# Antibody replacements against the TIR domain of TcpA

The binder covered a patch of helices, loops and short stretches of strand on the TIR domain of TcpA, an NAD(+) hydrolase from Theionarchaea archaeon. On this surface, a phenylalanine lay among acidic and basic side chains.

Target sequence: FEYDVFICHAHEDKEFFVRELAEKLHSKGLRVWYDEFTLSLGDNLRRSIENGLAKSRYGIVVLSKRFFEKEWPQKELDGLVAKEVEGKKVILPVWHGITREEVQSFSSILANRLAASSEKGIDYVVNEILRVL

Starting antibody Fv: VH: QVQLVQSGAEVKKPGSSVKVSCKASGGTYDYYYISWVRQAPGQGLEYLGYIASDSGVTNYNEKFKGRVTITADKSTSTAYMELSSLRSEDTAVYYCARIDPGRNKYEPPKMVWGQGTMVTVSS VL: DVVMTQSPLSLPVTLGQPASISCRSSQSLLTIYGDLYLNWFQQRPGQSPRRLIYKASIRDSGVPDRFSGSGSGTDFTLKISRVEAEDVGVYYCMQSLQFPRTFGQGTKLEIK

Co-folded model of the target and the binder:
């Protein structure tokens, strides 16, 4: 793979969370791809995830209030959990500034998936991601 | 169009706390960040931390972690910075700055600063 | 923390002449996408800072085109093509690649 991880995220989260997360993962030796995965209203989530996984071992999806406000089709949200390659789950959700109840209002399947929360700090999120890779 | 108005100057004794307010008026975008920066007299700028306006997510410069608390009240469009255990070296002008990241890559980021709040710490 | 070092710290300039301010970072501010996360601010006497330049070379809204920024990796320059009386003040660089954001010491621009 060309990348170890891609980071799919809402535009609004890029400068104050996602870029810092990416730089910290990069400092740990990971090949990180995120700039082409900055999503806005009207973008195609499924295509973005498929394109990322074509060149990356794993995909991180930053679940925030602004991520869900891009109004993704229900099938695409629920399908994030189901993405597996060779029996491994390849989508790593990160909760950013959002509660479980809020995630559940958009997808109960996503709300039940084990995920790292930025509430515990960005270093915690980095460490949880590194444990999977 | 967005304007930031900060609370007035304060004189404090060592060991006490100060809470500076930063009230936003104008603007139509819901998601923005408020950063806090200070400037000691005759000195340069020092970054304290930020808060995301809607989610309340904060990040603090480790130099001030444990002494600084940044909060926001959406109902009044006001952010606050509280600095505790004040020392004479905390004497500075404290600024808030609002950063609007935009909704997409076609909206350039915008930045607006408050007028500053002088905090003097003396015995 | 990323250390930002400015030179000169004091810059007397004749009206109408060019001015140049240097900023050096203790580590690269370049992302893998070629963006440079370096900002320039102007603080006029008695006023709040104002952003002039972001991403090393992009002028903020309302900033005159006599201001320009350039740089690579760790070395950055702010240029004023023709200094005007209103340009008097202190200029700061700031890196925004890593938290905490950190500023240079400032360069005081004066008309001689």
């Amino acid at each position: 793979f060309e990348y170890d991880v891609f980071i799919c995220h809402a535009h609004e989260d890029k400068e104050f969370f996602v870029r810092e997360l990416a730089e910290k993962l990069h400092s740990k030796g990971l090949r990180v791809w995120y700039d082409e995965f900055t999503l806005s209203l009207g973008d195609n989530l499924r295509r973005s995830i498929e394109n990322g996984l074509a060149k990356s071992r794993y995909g991180i999806v930053v679940l925030s209030k602004r991520f869900f406000e891009k109004e993704w089709p229900q099938k695409e949200l629920d399908g994030l959990v189901a993405k597996e390659v060779e029996g491994k789950k390849v989508i790593l959700p990160v909760w950013h500034g959002i509660t479980r109840e809020e995630v559940q209002s958009f997808s109960s399947i996503l709300a039940n998936r084990l995920a790292a929360s930025s509430e515990k700090g960005i270093d915690y999120v980095v460490n949880e991601i590194l444990r999977v890779l | 169009q967005v304007q930031l108005v900060q609370s007035g100057a304060e004189v404090k004794k060592p060991g006490s706390s100060v809470k500076v307010s930063c009230k936003a008026s104008g603007g139509t975008y819901d998601y923005y960040y408020i950063s806090w920066v200070r400037q000691a007299p005759g000195q340069g700028l020092e970054y304290l931390g930020y808060i995301a306006s809607d989610s309340g997510v904060t990040n603090y410069n480790e130099k001030f972690k444990g002494r600084v608390t940044i909060t926001a009240d959406k109902s009044t469009s006001t952010a606050y910075m509280e600095l505790s255990s004040l020392r004479s070296e905390d004497t500075a002008v404290y600024y808030c700055a609002r950063i609007d990241p935009g909704r997409n890559k076609y909206e350039p980021p915008k930045m607006v600063w408050g007028q500053g709040t002088m905090v003097t710490v003396s015995s | 923390d990323v250390v930002m070092t400015q030179s000169p710290l004091s810059l007397p300039v004749t009206l109408g002449q060019p001015a140049s301010i240097s900023c050096r970072s203790s580590q690269s501010l370049l992302t893998i996408y070629g963006d440079l996360y370096l900002n320039w601010f102007q603080q006029r006497p008695g006023q709040s800072p104002r952003r002039l330049i972001y991403k090393a070379s992009i002028r903020d809204s309302g900033v005159p085109d006599r201001f320009s920024g350039s740089g690579s990796g760790t070395d950055f320059t702010l240029k004023i093509s023709r200094v005007e009386a209103e340009d008097v003040g202190v200029y700061y660089c700031m890196q925004s690649l890593q938290f905490p954001r950190t500023f240079g010491q400032g360069t005081k621009l004066e008309i001689k």

Every structure and binding effect below was computed from models of the interface, and none was measured. Numbering runs sequentially along each chain, with binder residues marked VH or VL.

At the start, VH Y33, VH Y50, VH I99 and VL R101 surrounded target F16. The CDR-H3 backbone hydrogen-bonded to target H11, while VL reached target E15, R19, E23 and W33 to D35.

## Round 1: VH R103→D

With VH R103→D, predicted binding was far weaker, and the starting design was retained. This CDR-H3 arginine had only grazed target H11, E12, S40 and K70. The variant could not be placed reliably on the target, so repulsion between the aspartate and target E12 remained only a possible explanation.

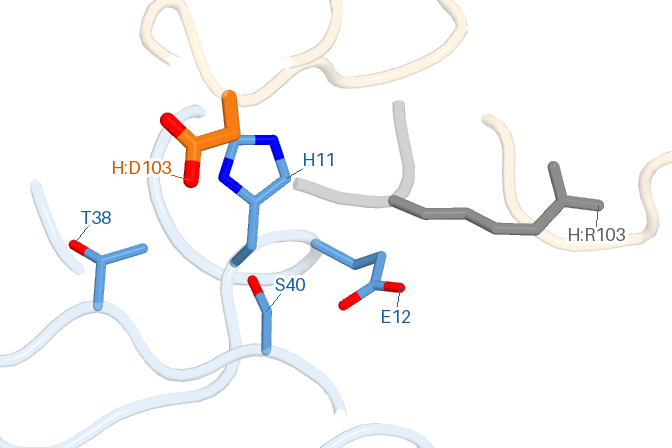
VH R103→D laid onto the earlier pose, with the old side chain gray, the new one orange and target H11, E12, T38 and S40 blue. In every panel, a dashed line is a polar contact in that particular model; some don't hold up in repeat predictions, and the text doesn't count them.

## Round 2: VH P101→N + VL T31→D

VH P101→N + VL T31→D underperformed the start in silico and was dropped. In CDR-H3, asparagine kept proline's contact with target E12 but lost its backbone hydrogen bond to target H11. In CDR-L1, the aspartate brushed target E23, as threonine had, and also Y34. A looser loop or an acid near a glutamate may have been responsible, but neither replacement was tested alone.

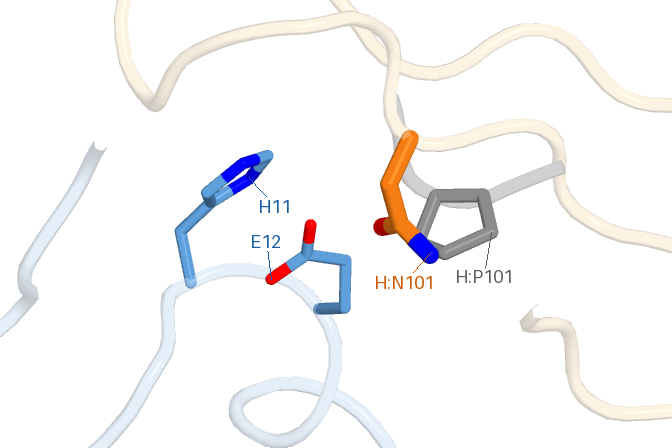
VH P101→N beside target H11 and E12.

## Round 3: VH I99→Y

The modelled interaction got stronger with VH I99→Y, which became the best design so far. Isoleucine at this CDR-H3 position had rested against target F16, whereas tyrosine reached both E15 and F16. The larger aromatic ring probably covered this surface more fully. Elsewhere, VL I32 gained contact with target V32, and VL Y37 lost its hydrogen bond to target E15.

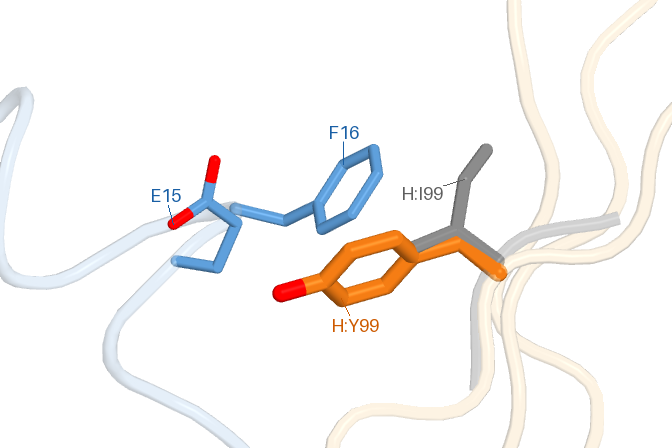
VH I99→Y with target E15 and F16.

## Round 4: VH Y31→F

VH Y31→F scored above the best design so far and was carried forward. The CDR-H1 tyrosine had touched target R66 and E69, hydrogen-bonding to the latter. Phenylalanine lay against target E12 and R66 instead, suggesting that the ring settled more favorably without its hydroxyl. VH D54 also gained packing against target K65, and VL Y37 recovered its bond to target E15.

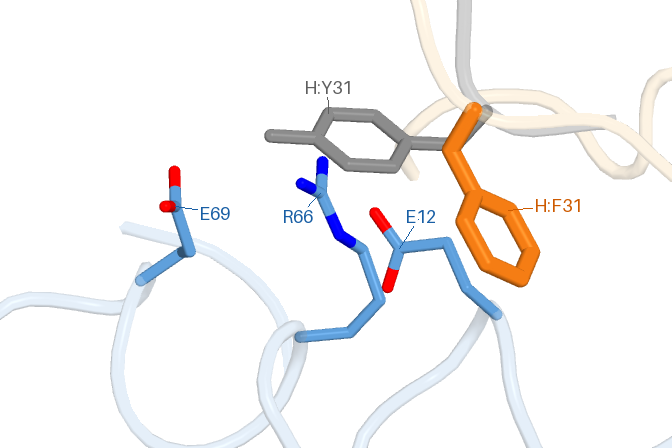
VH Y31→F among target E12, R66 and E69.

## Round 5: VH D54→Y + VH G102→P

The predicted effect of VH D54→Y + VH G102→P was strongly negative, and neither was kept. In CDR-H2, tyrosine contacted target K65, R66 and E69 but gave up aspartate's salt bridge to target R66. In CDR-H3, proline lost glycine's backbone hydrogen bond to target H11, and VH P101 and VH N104 lost theirs too. Proline lacks an amide hydrogen and restricts the backbone, so it may have distorted the loop, although the missing salt bridge could also have mattered.

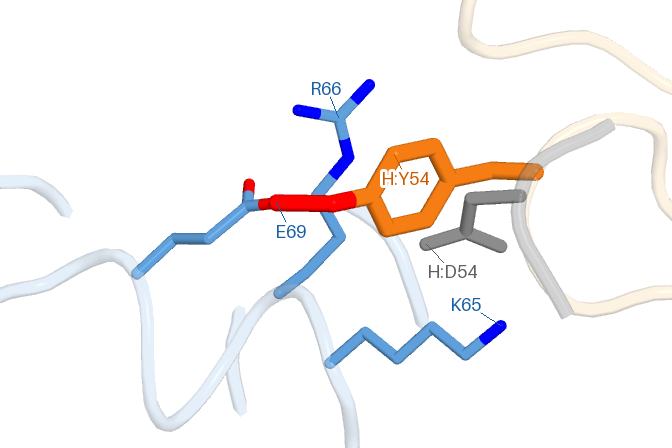
VH D54→Y with target K65, R66 and E69.

## Round 6: VH N104→I

VH N104→I left predicted binding about the same and was not adopted. Asparagine's backbone had bonded to target H11, whereas isoleucine only skimmed H11 and S40. Other CDR-H3 contacts shifted and may have compensated: VH R103 now made a backbone bond to target H11, and VH K105 reached target H11 and T38.

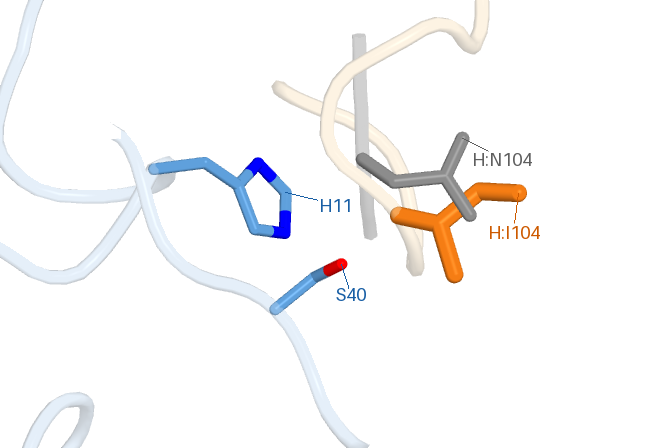
VH N104→I near target H11 and S40.

## Round 7: VH Y29→R

VH Y29→R scored about level with the best design so far, which stayed in place. The CDR-H1 tyrosine had leaned on target E12 and hydrogen-bonded to it, while arginine found no lasting partner. The contacts did not explain why this loss was tolerated.

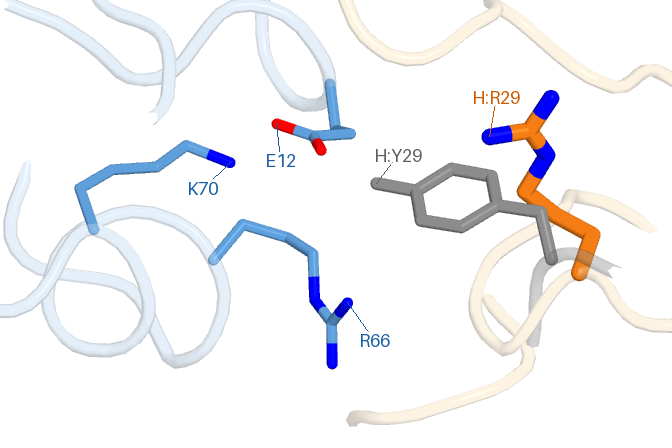
VH Y29→R with target E12, R66 and K70.

## Round 8: VH Y29→L

Predicted binding was weaker with VH Y29→L, which was set aside. Like arginine, leucine lost the contacts with target E12, so that loss alone could not explain the result. This time VH F31 also lost its packing against target E12, and VH D54 against target K65. Leucine may have supported the neighboring residues less well than tyrosine or arginine.

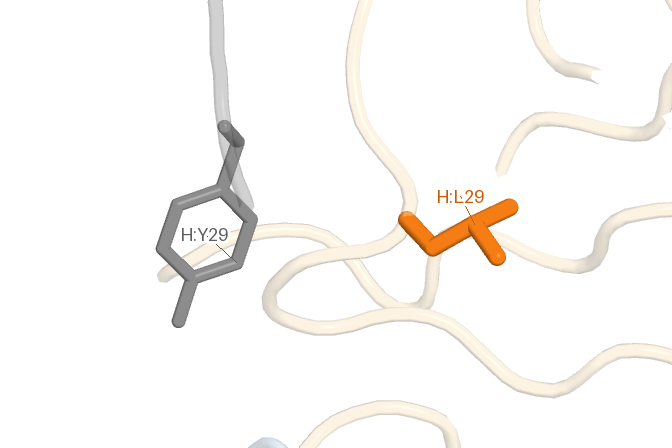
VH Y29→L, with the old binder laid onto the new pose and no target residue close enough to draw.

## Round 9: VL D35→E + VL Y37→I

VL D35→E + VL Y37→I outperformed the best design so far in silico, and both CDR-L1 replacements were kept. The aspartate had made no consistent contact, while glutamate approached the like-charged target D35. Isoleucine preserved tyrosine's contact with target R19 but lost those with E15. Backbone bonds from VL S96 and VL L97 to target R19 also disappeared. These changes did not account for the gain, and neither replacement could be credited alone.

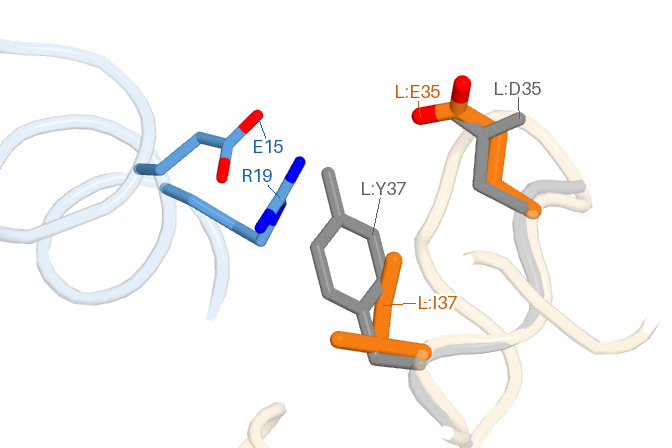
VL D35→E + VL Y37→I with target E15 and R19.

## Round 10: VL I37→R

The predicted effect of VL I37→R was roughly neutral, so isoleucine stayed. Arginine still lay against target R19 and added a salt bridge to target E15, while VL E35 paired with target R19. Bringing two arginines close together may have offset those attractions.

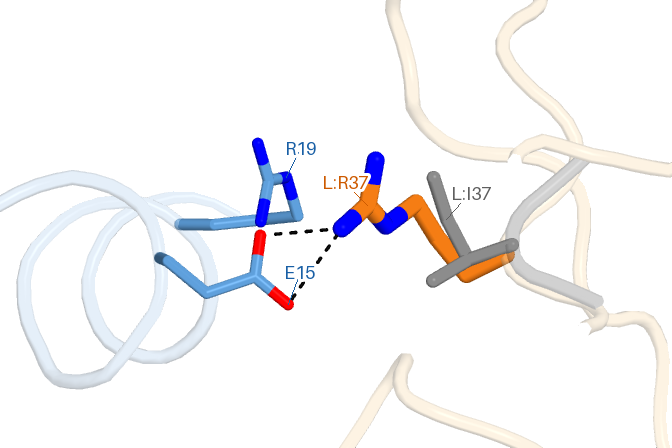
VL I37→R beside target E15 and R19.

## Round 11: VL F99→R

VL F99→R made little difference to the modelled interaction and was not carried forward. Phenylalanine in CDR-L3 had scarcely reached target E20, whereas arginine packed against it and formed a salt bridge. The cost of stripping water from both charges may have cancelled the benefit.

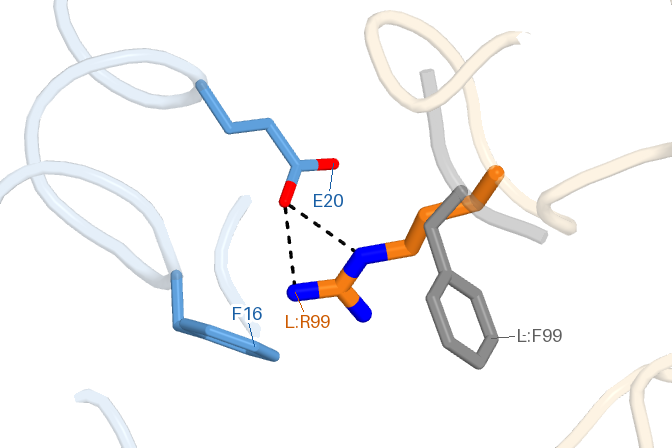
VL F99→R with target F16 and E20.

## Round 12: VH F31→E + VH G102→K

VH F31→E + VH G102→K scored below the best design so far and was discarded. Glutamate kept the ring's contact with target R66 but lost that with E12, perhaps through charge repulsion. Lysine preserved glycine's backbone bond to target H11, although VH N104 lost its own. Either replacement could have contributed to the decline.

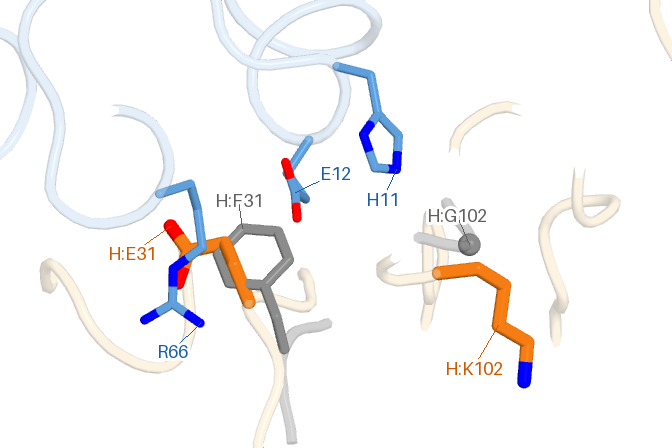
VH F31→E + VH G102→K with target H11, E12 and R66.

## Round 13: VH Y99→R + VL T31→H

The modelled interaction got much weaker with VH Y99→R + VL T31→H, and the pair was dropped. Tyrosine had covered target E15 and F16 and by now hydrogen-bonded to E15, while threonine had lightly touched target R19 and E23. No dependable binding arrangement emerged for the variant. Removing the ring beside target F16 was a plausible cause, but a role for histidine could not be excluded.

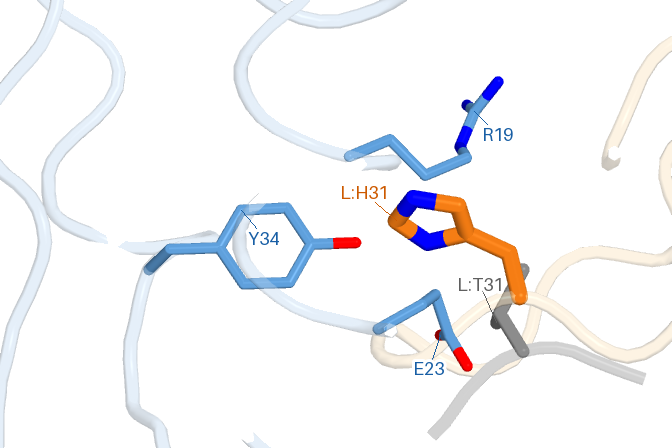
VL T31→H laid onto the earlier pose, near target R19, E23 and Y34.

## Round 14: VH N104→H

With VH N104→H, predicted binding was essentially unchanged, and asparagine was retained. Histidine exchanged the backbone bond to target H11 for packing against target S40, while VH V57 lost contact with target H96. As with isoleucine, this particular backbone bond appeared dispensable.

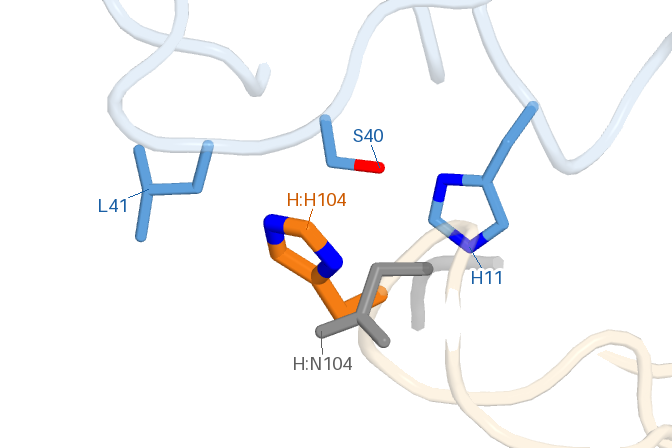
VH N104→H beside target H11, S40 and L41.

## VH Y31→F + VH I99→Y + VL D35→E + VL Y37→I

The design from round 9 ranked highest overall, with a confidently modelled interface and far stronger predicted binding than the start.

Final sequences: VH: QVQLVQSGAEVKKPGSSVKVSCKASGGTYDFYYISWVRQAPGQGLEYLGYIASDSGVTNYNEKFKGRVTITADKSTSTAYMELSSLRSEDTAVYYCARYDPGRNKYEPPKMVWGQGTMVTVSS VL: DVVMTQSPLSLPVTLGQPASISCRSSQSLLTIYGELILNWFQQRPGQSPRRLIYKASIRDSGVPDRFSGSGSGTDFTLKISRVEAEDVGVYYCMQSLQFPRTFGQGTKLEIK

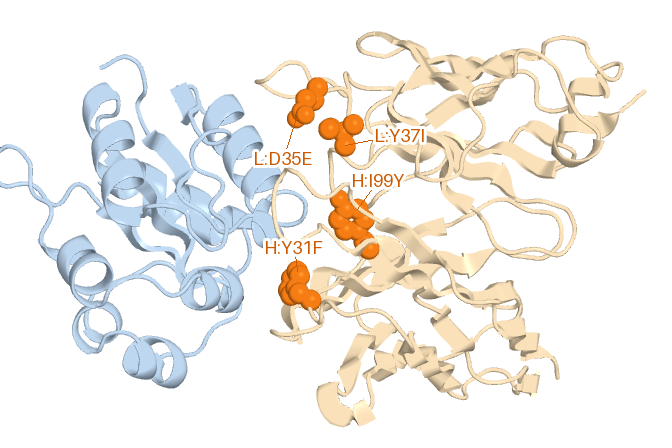
The whole final complex, with the target pale blue, the binder pale orange and side chains differing from the start as orange spheres.

## What this target wanted from a binder

The predictions favored aromatic side chains around target F16, supplied by VH Y33, VH Y50 and VH Y99, the last also reaching target E15. Against target E12 and R66, they preferred phenylalanine to tyrosine at VH 31, with VH D30 and VH D54 providing salt bridges to target R66. The top model held target H11 through the CDR-H3 backbone, retaining VH P101 and VH G102. VL I32 and VL Y33 covered the region around target Y34, and VL E35 and VL I37 were favored as a pair.

The predictions argued against aspartate at VH 103 and leucine at VH 29. They also disfavored paired replacements that removed the rings at VH 31 or VH 99, or disturbed the backbone bonds to target H11. VH 104 tolerated both alternatives tried, while extra salt bridges from arginine at VL 37 or VL 99 brought no predicted gain.